Side-chain replacements in a minibinder against a Helicobacter pylori Knr4/Smi1-like domain-containing protein

Target sequence: METIPTNSELNWEFVEPLNEKALSGLEDQLKMGLSDAFKDFIKRSNYGFSQWRSFMVGNKSYTFKHVLNFNLEGKGLFIDFMKSLKEWLKPEEIIFANDGYGGYYLLNTASGVALFLDTDDGSKHALLHLKMFLKKLESRG

Starting binder, 84 residues: MREVFREWKEKLKIAADAIYDRLFKKRNELNAEEIIERFEKGIAPTLNKIKEVFKNHPRNLFIFEFMVETALRELLRDVDIAKR

Predicted complex (target, then binder):
């Protein structure tokens, strides 16, 4: 049986194409290694809105709005969030998406776990390993 | 400052939602540039008050400004989808 979800056009809207130089230089910019799963993800979803706006992890509902911009210039650049929210980030954490209301999705690049950062108080909530998180986010209900 | 930050996030969301509803209803009368201009003009009073309250809190200001950008981008996406 084929896996659902649908193709990238149905899962991500208003995508701003990721520049090849930005993608190829990302690990140098961050000074850390990134999984192929994550690099493939930002390539298909850069600065795009998710088709599915909410999902459950345990008993808690989370809103996913859009991926940050991984290009080198423009609006919504993820690196500006890394700088602005640095005090709440471990060295191995990157910010990659948001809920549109001051919540941010982080990836712990050492463990591969996605987390939610609540900027009201700086609290973090572990969600799922990246591949499982992306499958849940990109699947049709 | 946490309570003030949360309160102003709520105020900003309420203002942005009201502007969204008004502009989405007029979507067939406006092009994208007109929508952007009207959204930015409509949210400016709220955003200016936020800039005064949080002038010494650049992290919070960054978050607020991104909330505005995200709300506008969502409106433009929803208008684009509705016109397909």
């Amino acid at each position: 049986m084929e896996t659902i979800p649908t193709n990238s056009e149905l899962n991500w809207e208003f995508v701003e194409p990721l520049n090849e130089k930005a993608l190829s230089g990302l690990e140098d910019q961050l000074k850390m290694g990134l999984s192929d799963a994550f690099k493939d993800f930002i390539k298909r979803s850069n600065y795009g809105f998710s088709q599915w706006r909410s999902f459950m992890v345990g008993n808690k509902s989370y809103t996913f709005k859009h991926v940050l911009n991984f290009n080198l210039e423009g609006k919504g650049l993820f690196i500006d969030f890394m700088k602005s929210l640095k005090e709440w980030l471990k060295p191995e954490e990157i910010i990659f998406a948001n809920d549109g209301y001051g919540g941010y999705y982080l990836l712990n690049t050492a463990s591969g776990v996605a987390l939610f950062l609540d900027t009201d108080d700086g609290s973090k909530h572990a969600l799922l390993h990246l591949k499982m998180f992306l499958k849940k986010l990109e699947s049709r209900g | 400052m946490r309570e003030v930050f949360r309160e102003w996030k709520e105020k900003l969301k309420i203002a942005a939602d009201a502007i969204y509803d008004r502009l989405f209803k007029k979507r067939n009368e406006l092009n994208a540039e007109e929508i952007i201009e009207r959204f930015e003009k409509g949210i400016a009073p709220t955003l200016n008050k936020i800039k005064e309250v949080f002038k010494n809190h650049p992290r919070n200001l960054f978050i607020f400004e991104f909330m505005v950008e995200t709300a506008l981008r969502e409106l433009l996406r929803d208008v684009d989808i509705a016109k397909r």

Binder helix 3 ran from the target's helical residues Phe81, Leu85 and Trp88, across strand residues Lys65, His66 and Asn98, to loops carrying Glu13, Phe14, Tyr47, Phe49 and Arg53. Binder helix 1 met the target loops around Tyr101 and Asp120. All structures and outcomes here were computed from models of the interface, not measured. Each round made one replacement in the parent, the best design up to that point.

Round 1 changed binder Arg77 to Leu in helix 3. The arginine had rested on target Glu13, Phe14 and Phe49, forming a salt bridge with Glu13 but lying near Arg53. Binding was evaluated for this replacement, which was predicted to help. Leucine kept the same packing partners, and relief of the repulsion from Arg53 probably outweighed the lost salt bridge. This variant became the parent.

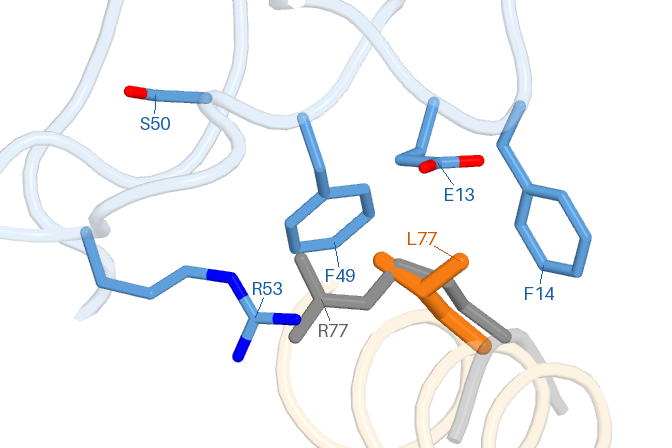
Binder Arg77 (gray) to Leu (orange), with target Glu13, Phe14, Phe49 and Arg53 in blue. Dashes in these pictures mark polar contacts in a single prediction; the description keeps to bonds found in a majority of the models.

Round 2 changed Phe66 to Leu in binder helix 3, where the ring had touched target His66, Leu68, Phe81 and Asn98. According to the model, this likely diminished binding greatly. No reliable bound arrangement emerged. Leucine may have given up the ring's packing without offering any interaction in return.

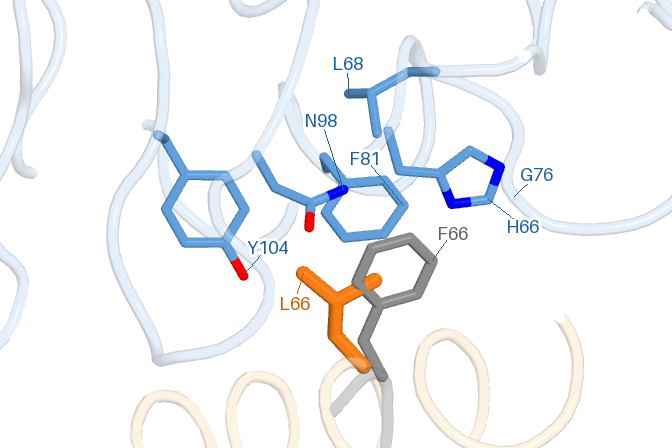
Binder Phe66 to Leu, with target His66, Leu68, Phe81 and Asn98.

Round 3 changed binder Leu77 to Phe, at the contact with target Glu13, Phe14 and Phe49. Our calculations indicated that this strongly disfavored complex formation. The ring touched Glu13, Phe14 and Arg53 but no longer Phe49, suggesting that it could not settle where the smaller leucine had.

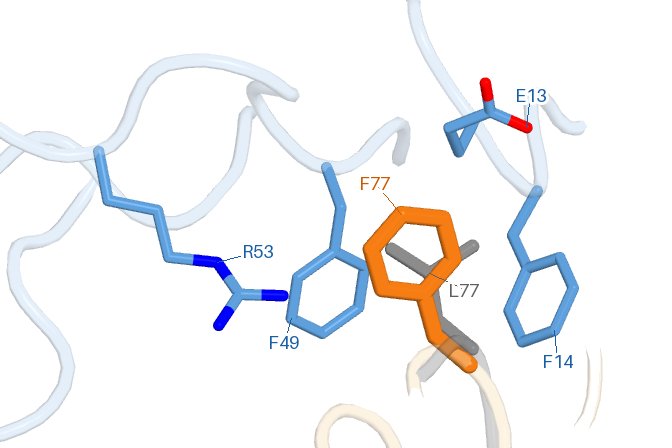
Binder Leu77 to Phe, with target Glu13, Phe14, Phe49 and Arg53.

Round 4 changed Thr70 to His in binder helix 3. Threonine had sat against target Phe49, Lys65 and His66, hydrogen bonding to His66. When binding was modelled, the replacement hurt it badly. The binder could not be placed with confidence, perhaps because an imidazole ring needed more room than this spot allowed.

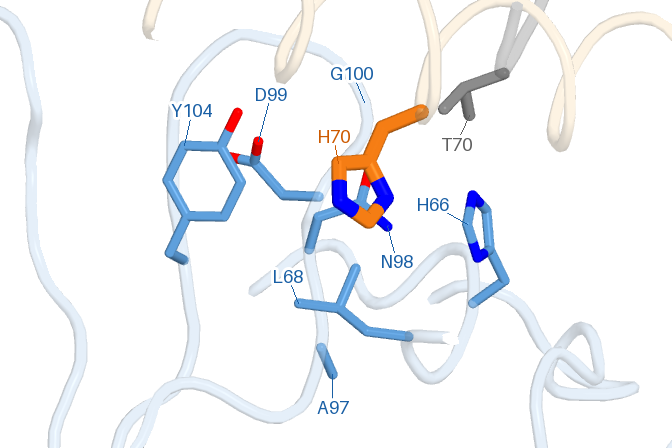
Binder Thr70 to His, laid onto the parent's pose, with target His66, Asn98 and Gly100.

Round 5 changed Phe5 to Leu in binder helix 1, where the ring had leaned on target Asp120. The model suggested much weaker binding. Leucine only grazed target Thr119, while binder Lys9 left target Tyr101 and hydrogen bonded to Thr119. The ring may have helped position helix 1 against these loops.

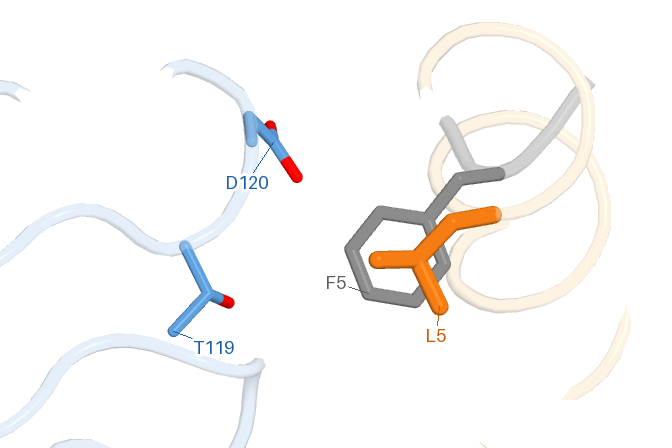
Binder Phe5 to Leu, with target Thr119 and Asp120.

Round 6 changed binder Phe5 to Gly, removing the side chain that met target Asp120. In our calculations, complex formation became far less favorable. Glycine scarcely reached Asp120, and binder Lys9 again traded its hydrogen bond to target Tyr101 for one to Thr119. Binder Thr70 also lost its bond to target His66. Both replacements at position 5 pointed to a need for bulk, and glycine may also have loosened the helix.

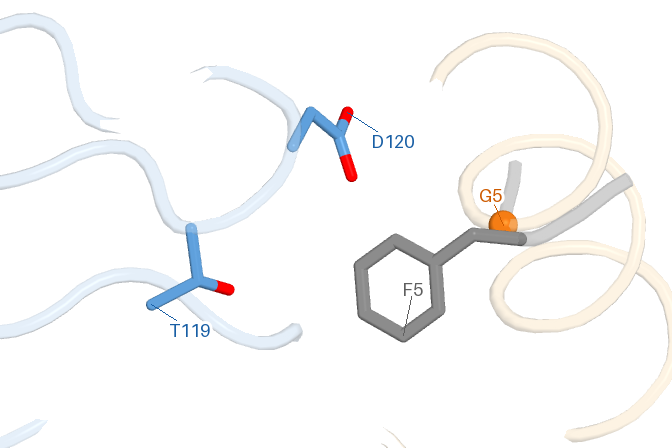
Binder Phe5 to Gly, with target Thr119 and Asp120.

Round 7 changed the binder's Asp80 to Met, at a helix 3 position with no consistent target contact. Evaluation predicted a large loss of binding. Methionine brushed target Glu13, and binder Arg59 and Arg73 gained contacts with target Ser84 and Phe14, respectively. These changes did not explain the result.

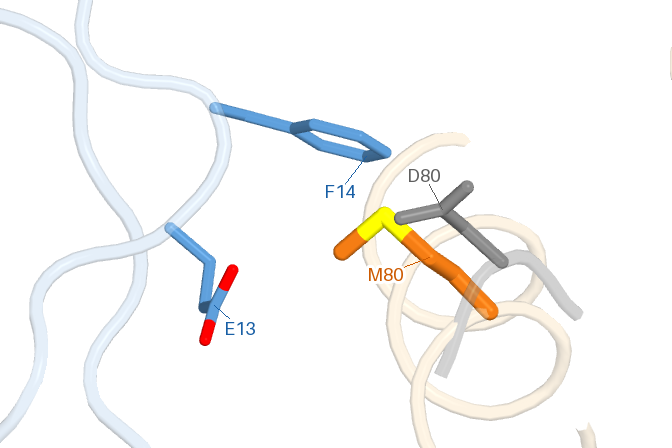
Binder Asp80 to Met, with target Glu13 and Phe14.

Round 8 changed Ile63 to Lys in binder helix 3, where isoleucine had touched target Thr119. By the model's account, binding likely fell sharply. There was no dependable pose to inspect, but a charged group may have been poorly accommodated where a nonpolar side chain had fitted.

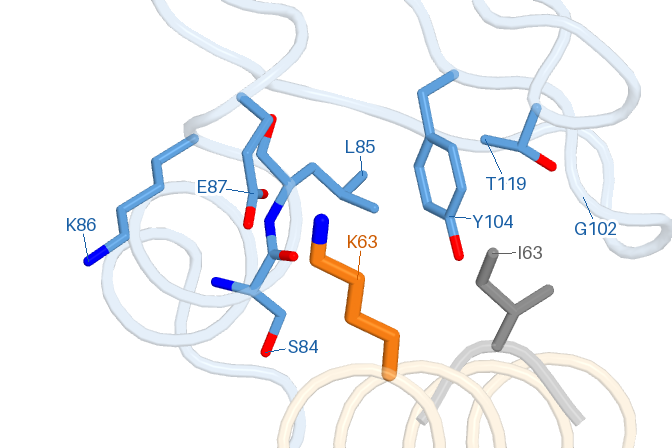
Binder Ile63 to Lys, laid onto the parent's pose, with target Leu85, Tyr104 and Thr119.

Round 9 changed Arg73 to Ile in binder helix 3. Arginine had hydrogen bonded to the backbone of target Phe14 and Tyr47 and lain along Tyr47 and Phe49. Our calculations indicated that the replacement strongly disfavored the complex. Isoleucine touched Phe14 and Phe49, while binder Thr70 and Glu74 lost some packing. Binder Glu69 gained a hydrogen bond to target Tyr47, apparently too little to offset the missing backbone bonds.

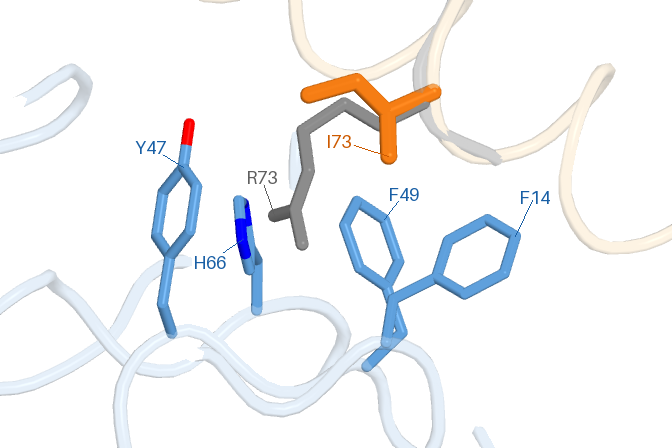
Binder Arg73 to Ile, with target Phe14, Tyr47 and Phe49.

Round 10 changed Lys9 to Met in binder helix 1. Lysine had rested on target Tyr101, hydrogen bonded to its backbone and formed a salt bridge with Asp120. Binding was evaluated and predicted to suffer greatly. Methionine retained only the packing against Tyr101, and binder Thr70 lost its bond to target His66. A similar shape apparently could not substitute for lysine's charged tip.

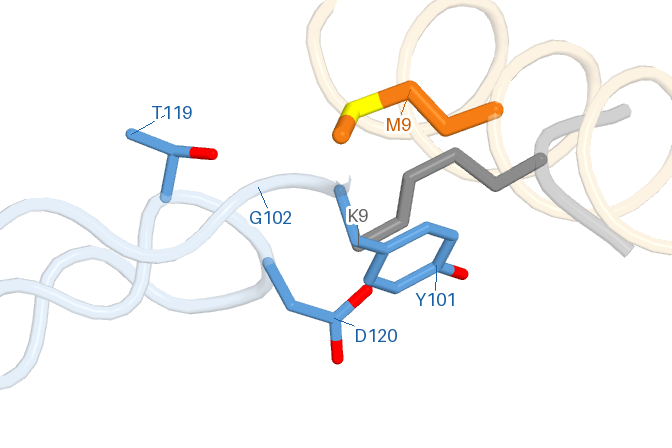
Binder Lys9 to Met, with target Tyr101 and Asp120.

Round 11 changed Arg6 to Glu in binder helix 1. In the parent, this arginine formed a salt bridge with target Asp120. The model indicated that binding likely diminished a great deal. Glutamate still touched Asp120, so repulsion between the two acids was the probable cause. Binder Phe5 also lost contact with Asp120, as did binder Arg59 with target Leu85 and Trp88.

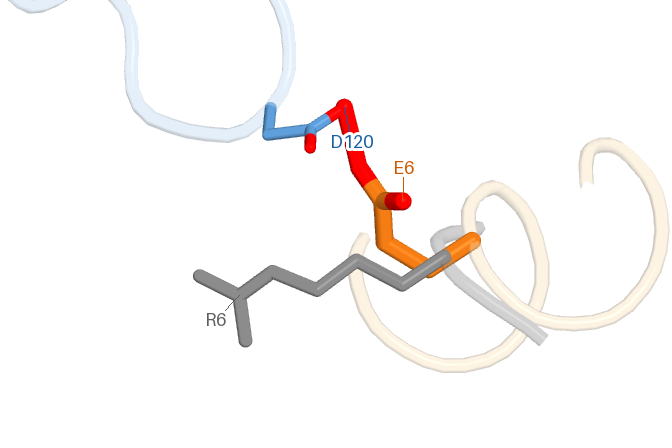
Binder Arg6 to Glu, with target Asp120.

Round 12 changed binder Thr70 to Phe, where threonine had met target Phe49 and Lys65 and bonded to His66. Complex formation was calculated to be much less favorable, and the binder's placement was uncertain. As with histidine, crowding by a ring seemed likely, here with no means of hydrogen bonding either.

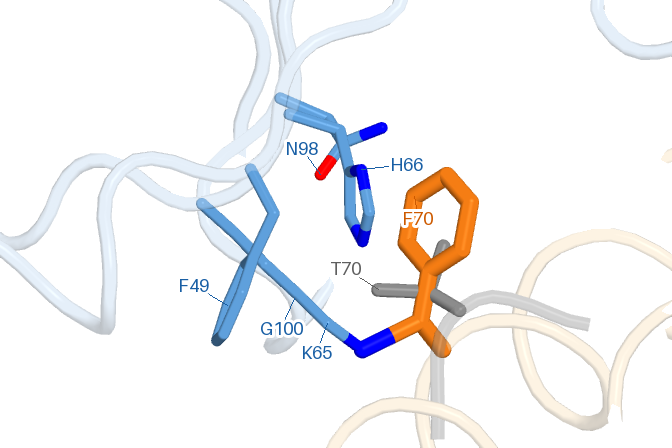
Binder Thr70 to Phe, with target Phe49, Lys65 and His66.

Round 13 changed Phe62 to His in binder helix 3. The phenyl ring had covered Asp80, Phe81 and Ser84 on a target helix. On evaluation, the replacement severely hurt predicted binding. No trustworthy complex was obtained. The smaller, more polar ring may have been a poor partner for the surface around target Phe81.

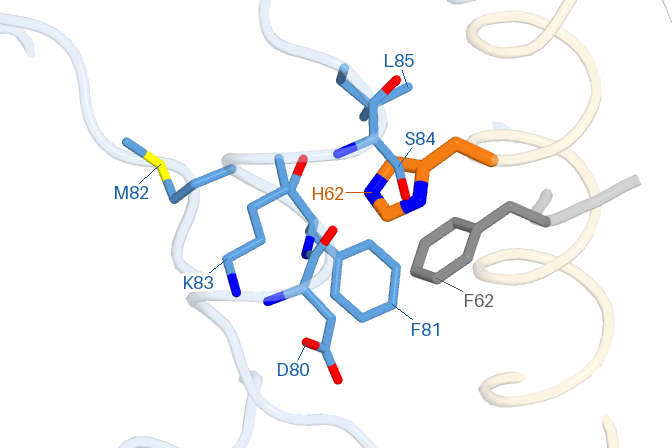
Binder Phe62 to His, laid onto the parent's pose, with target Asp80, Phe81 and Ser84.

Round 14 changed binder Arg73 to Gln, at the link to the backbone of target Phe14 and Tyr47. From what the model showed, binding was likely far weaker. Glutamine touched only target Phe49, and binder Thr70 lost its bond to target His66. Taken with isoleucine, this suggested that the site needed arginine's reach and guanidinium group, and that polarity alone was insufficient.

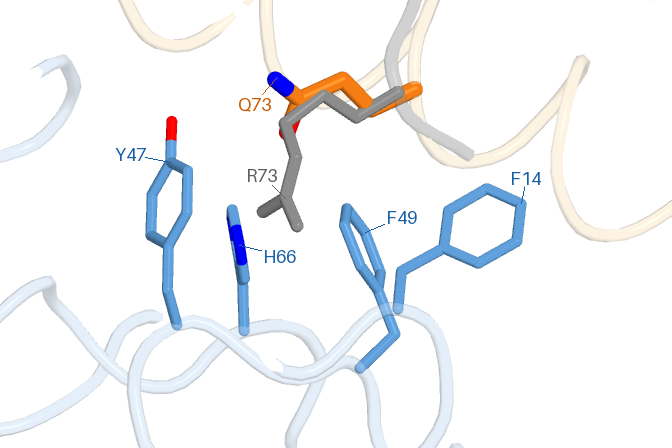
Binder Arg73 to Gln, with target Phe14, Tyr47, Phe49 and His66.

Round 15 changed Met67 to Leu in binder helix 3, where methionine had lain against target Tyr101. Our calculations weighed heavily against complex formation and gave no reliable arrangement. Although both residues are nonpolar, branched leucine may have been unable to follow the tyrosine's surface as flexible methionine had.

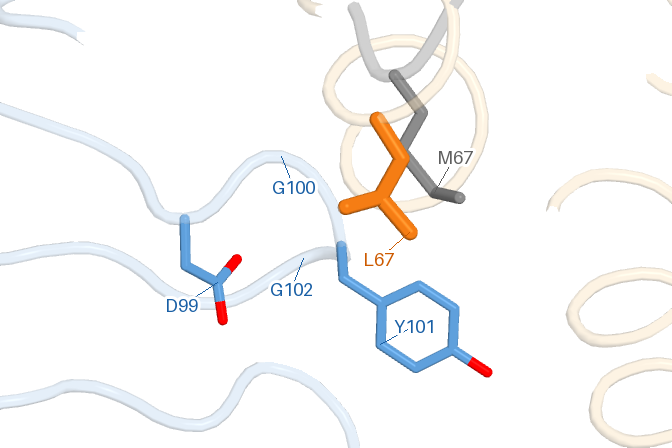
Binder Met67 to Leu, laid onto the parent's pose, with target Gly100, Tyr101 and Gly102.

Round 16 changed binder Lys9 to Asn, replacing the residue that bridged target Tyr101 and Asp120. Binding was modelled for this variant and dropped steeply. Its contacts could not be assigned with confidence, but a short, neutral amide seemed unlikely to span both partners.

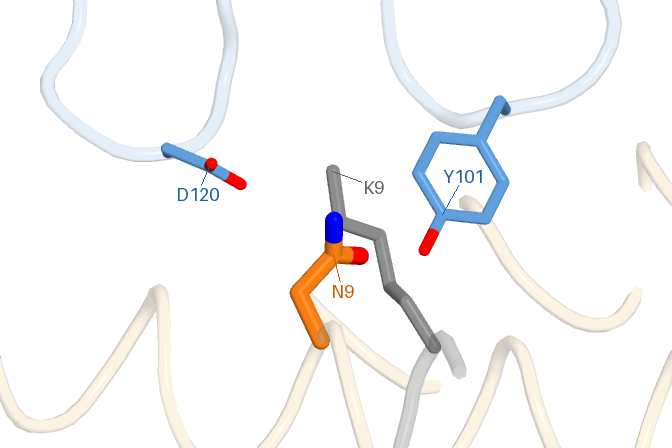
Binder Lys9 to Asn, laid onto the parent's pose, with target Tyr101 and Asp120.

Round 17 changed binder Lys9 to Ile, at the same contact with target Tyr101 and Asp120. The model pointed to greatly diminished binding and left the pose unresolved. Like methionine and asparagine, isoleucine lacked a positive charge at the end of a long chain, which probably accounted for all three results.

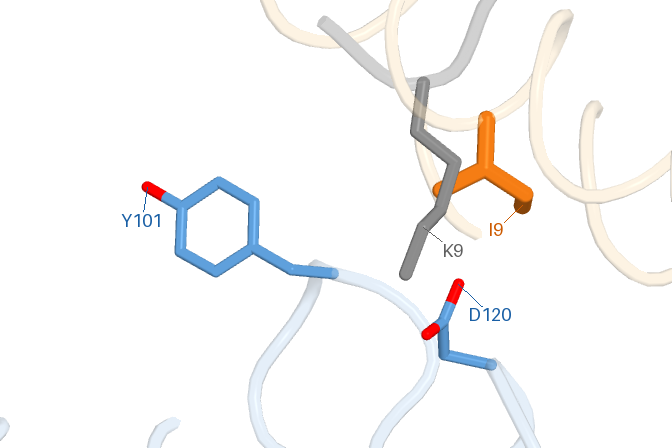
Binder Lys9 to Ile, with target Tyr101 and Asp120.

Round 18 changed binder Phe66 to Asp, where the ring had met target His66, Leu68, Phe81 and Asn98. Our calculations indicated that this favored complex formation. Aspartate touched target Phe81 and Tyr104 and hydrogen bonded to Asn98 and Tyr104. Nearby, binder Thr70 gained a bond to target Asn98, and binder Ile63 reached target Leu85. The site's polar groups apparently repaid the loss of the ring with hydrogen bonds that leucine could not make. This variant, which retained Leu77, became the parent.

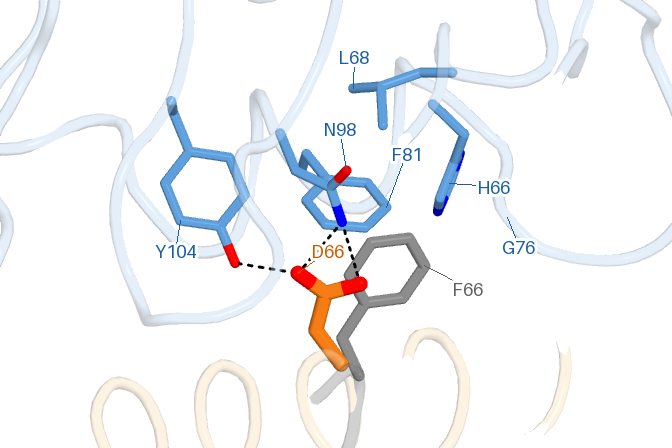
Binder Phe66 to Asp, with target Phe81, Asn98 and Tyr104.

Round 19 changed binder Thr70 to Leu. In the new parent, threonine touched target Phe49, Lys65, His66 and Gly100 and hydrogen bonded to His66 and Asn98. Binding was evaluated for the replacement, which was predicted to hurt. Leucine still met Phe49, Lys65 and His66 but made neither hydrogen bond, and binder Asp66 lost its packing against target Tyr104. Together with the histidine and phenylalanine results, this suggested that both threonine's small size and its hydroxyl mattered.

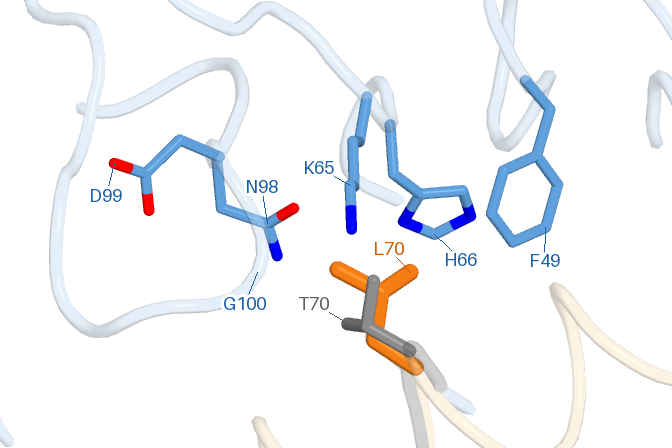
Binder Thr70 to Leu, with target Phe49, Lys65, His66 and Asn98.

The best design carried Arg77 to Leu and Phe66 to Asp. It had a confidently modelled interface and ranked far above the start in predicted binding.

Final sequence: MREVFREWKEKLKIAADAIYDRLFKKRNELNAEEIIERFEKGIAPTLNKIKEVFKNHPRNLFIFEDMVETALRELLLDVDIAKR

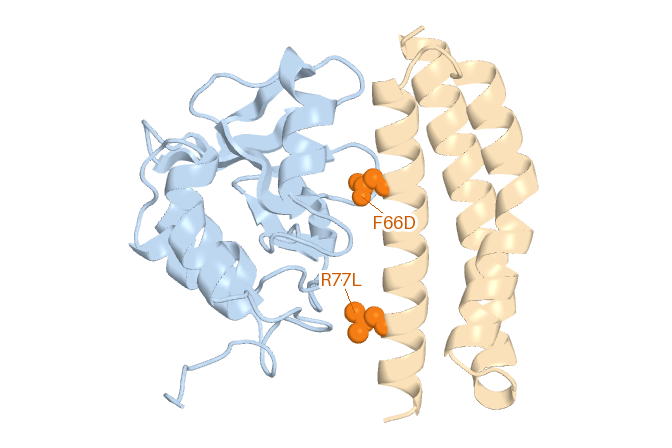
The final complex, with the target in pale blue, the binder in pale orange and binder Asp66 and Leu77 as orange spheres.

Overall, the predictions favored a binder helix 3 with a compact polar center, where Asp66 and Thr70 hydrogen bonded to the target strands bearing His66, Asn98 and Tyr104. Around it they favored nonpolar side chains of particular shapes: Phe62 against target Phe81, Ile63 against Leu85 and Thr119, Met67 against Tyr101, and Leu77 against Phe14 and Phe49. Long, positive side chains were preferred at binder Arg73 and Lys9, both of which reached the target backbone. Binder Phe5 and Arg6 were best retained beside target Asp120. Binder Arg59, Glu74 and Asp78 formed salt bridges, but their contributions were not tested.

The predictions argued against bulk at binder position 70, an arginine or phenylalanine at 77, a lysine at 63, an acid facing target Asp120, and shorter or neutral side chains at 9 and 73. Even conservative changes to leucine at 5, 66 and 67 fared poorly, so matching the target's local shape and hydrogen-bonding groups appeared to matter more than keeping a residue hydrophobic.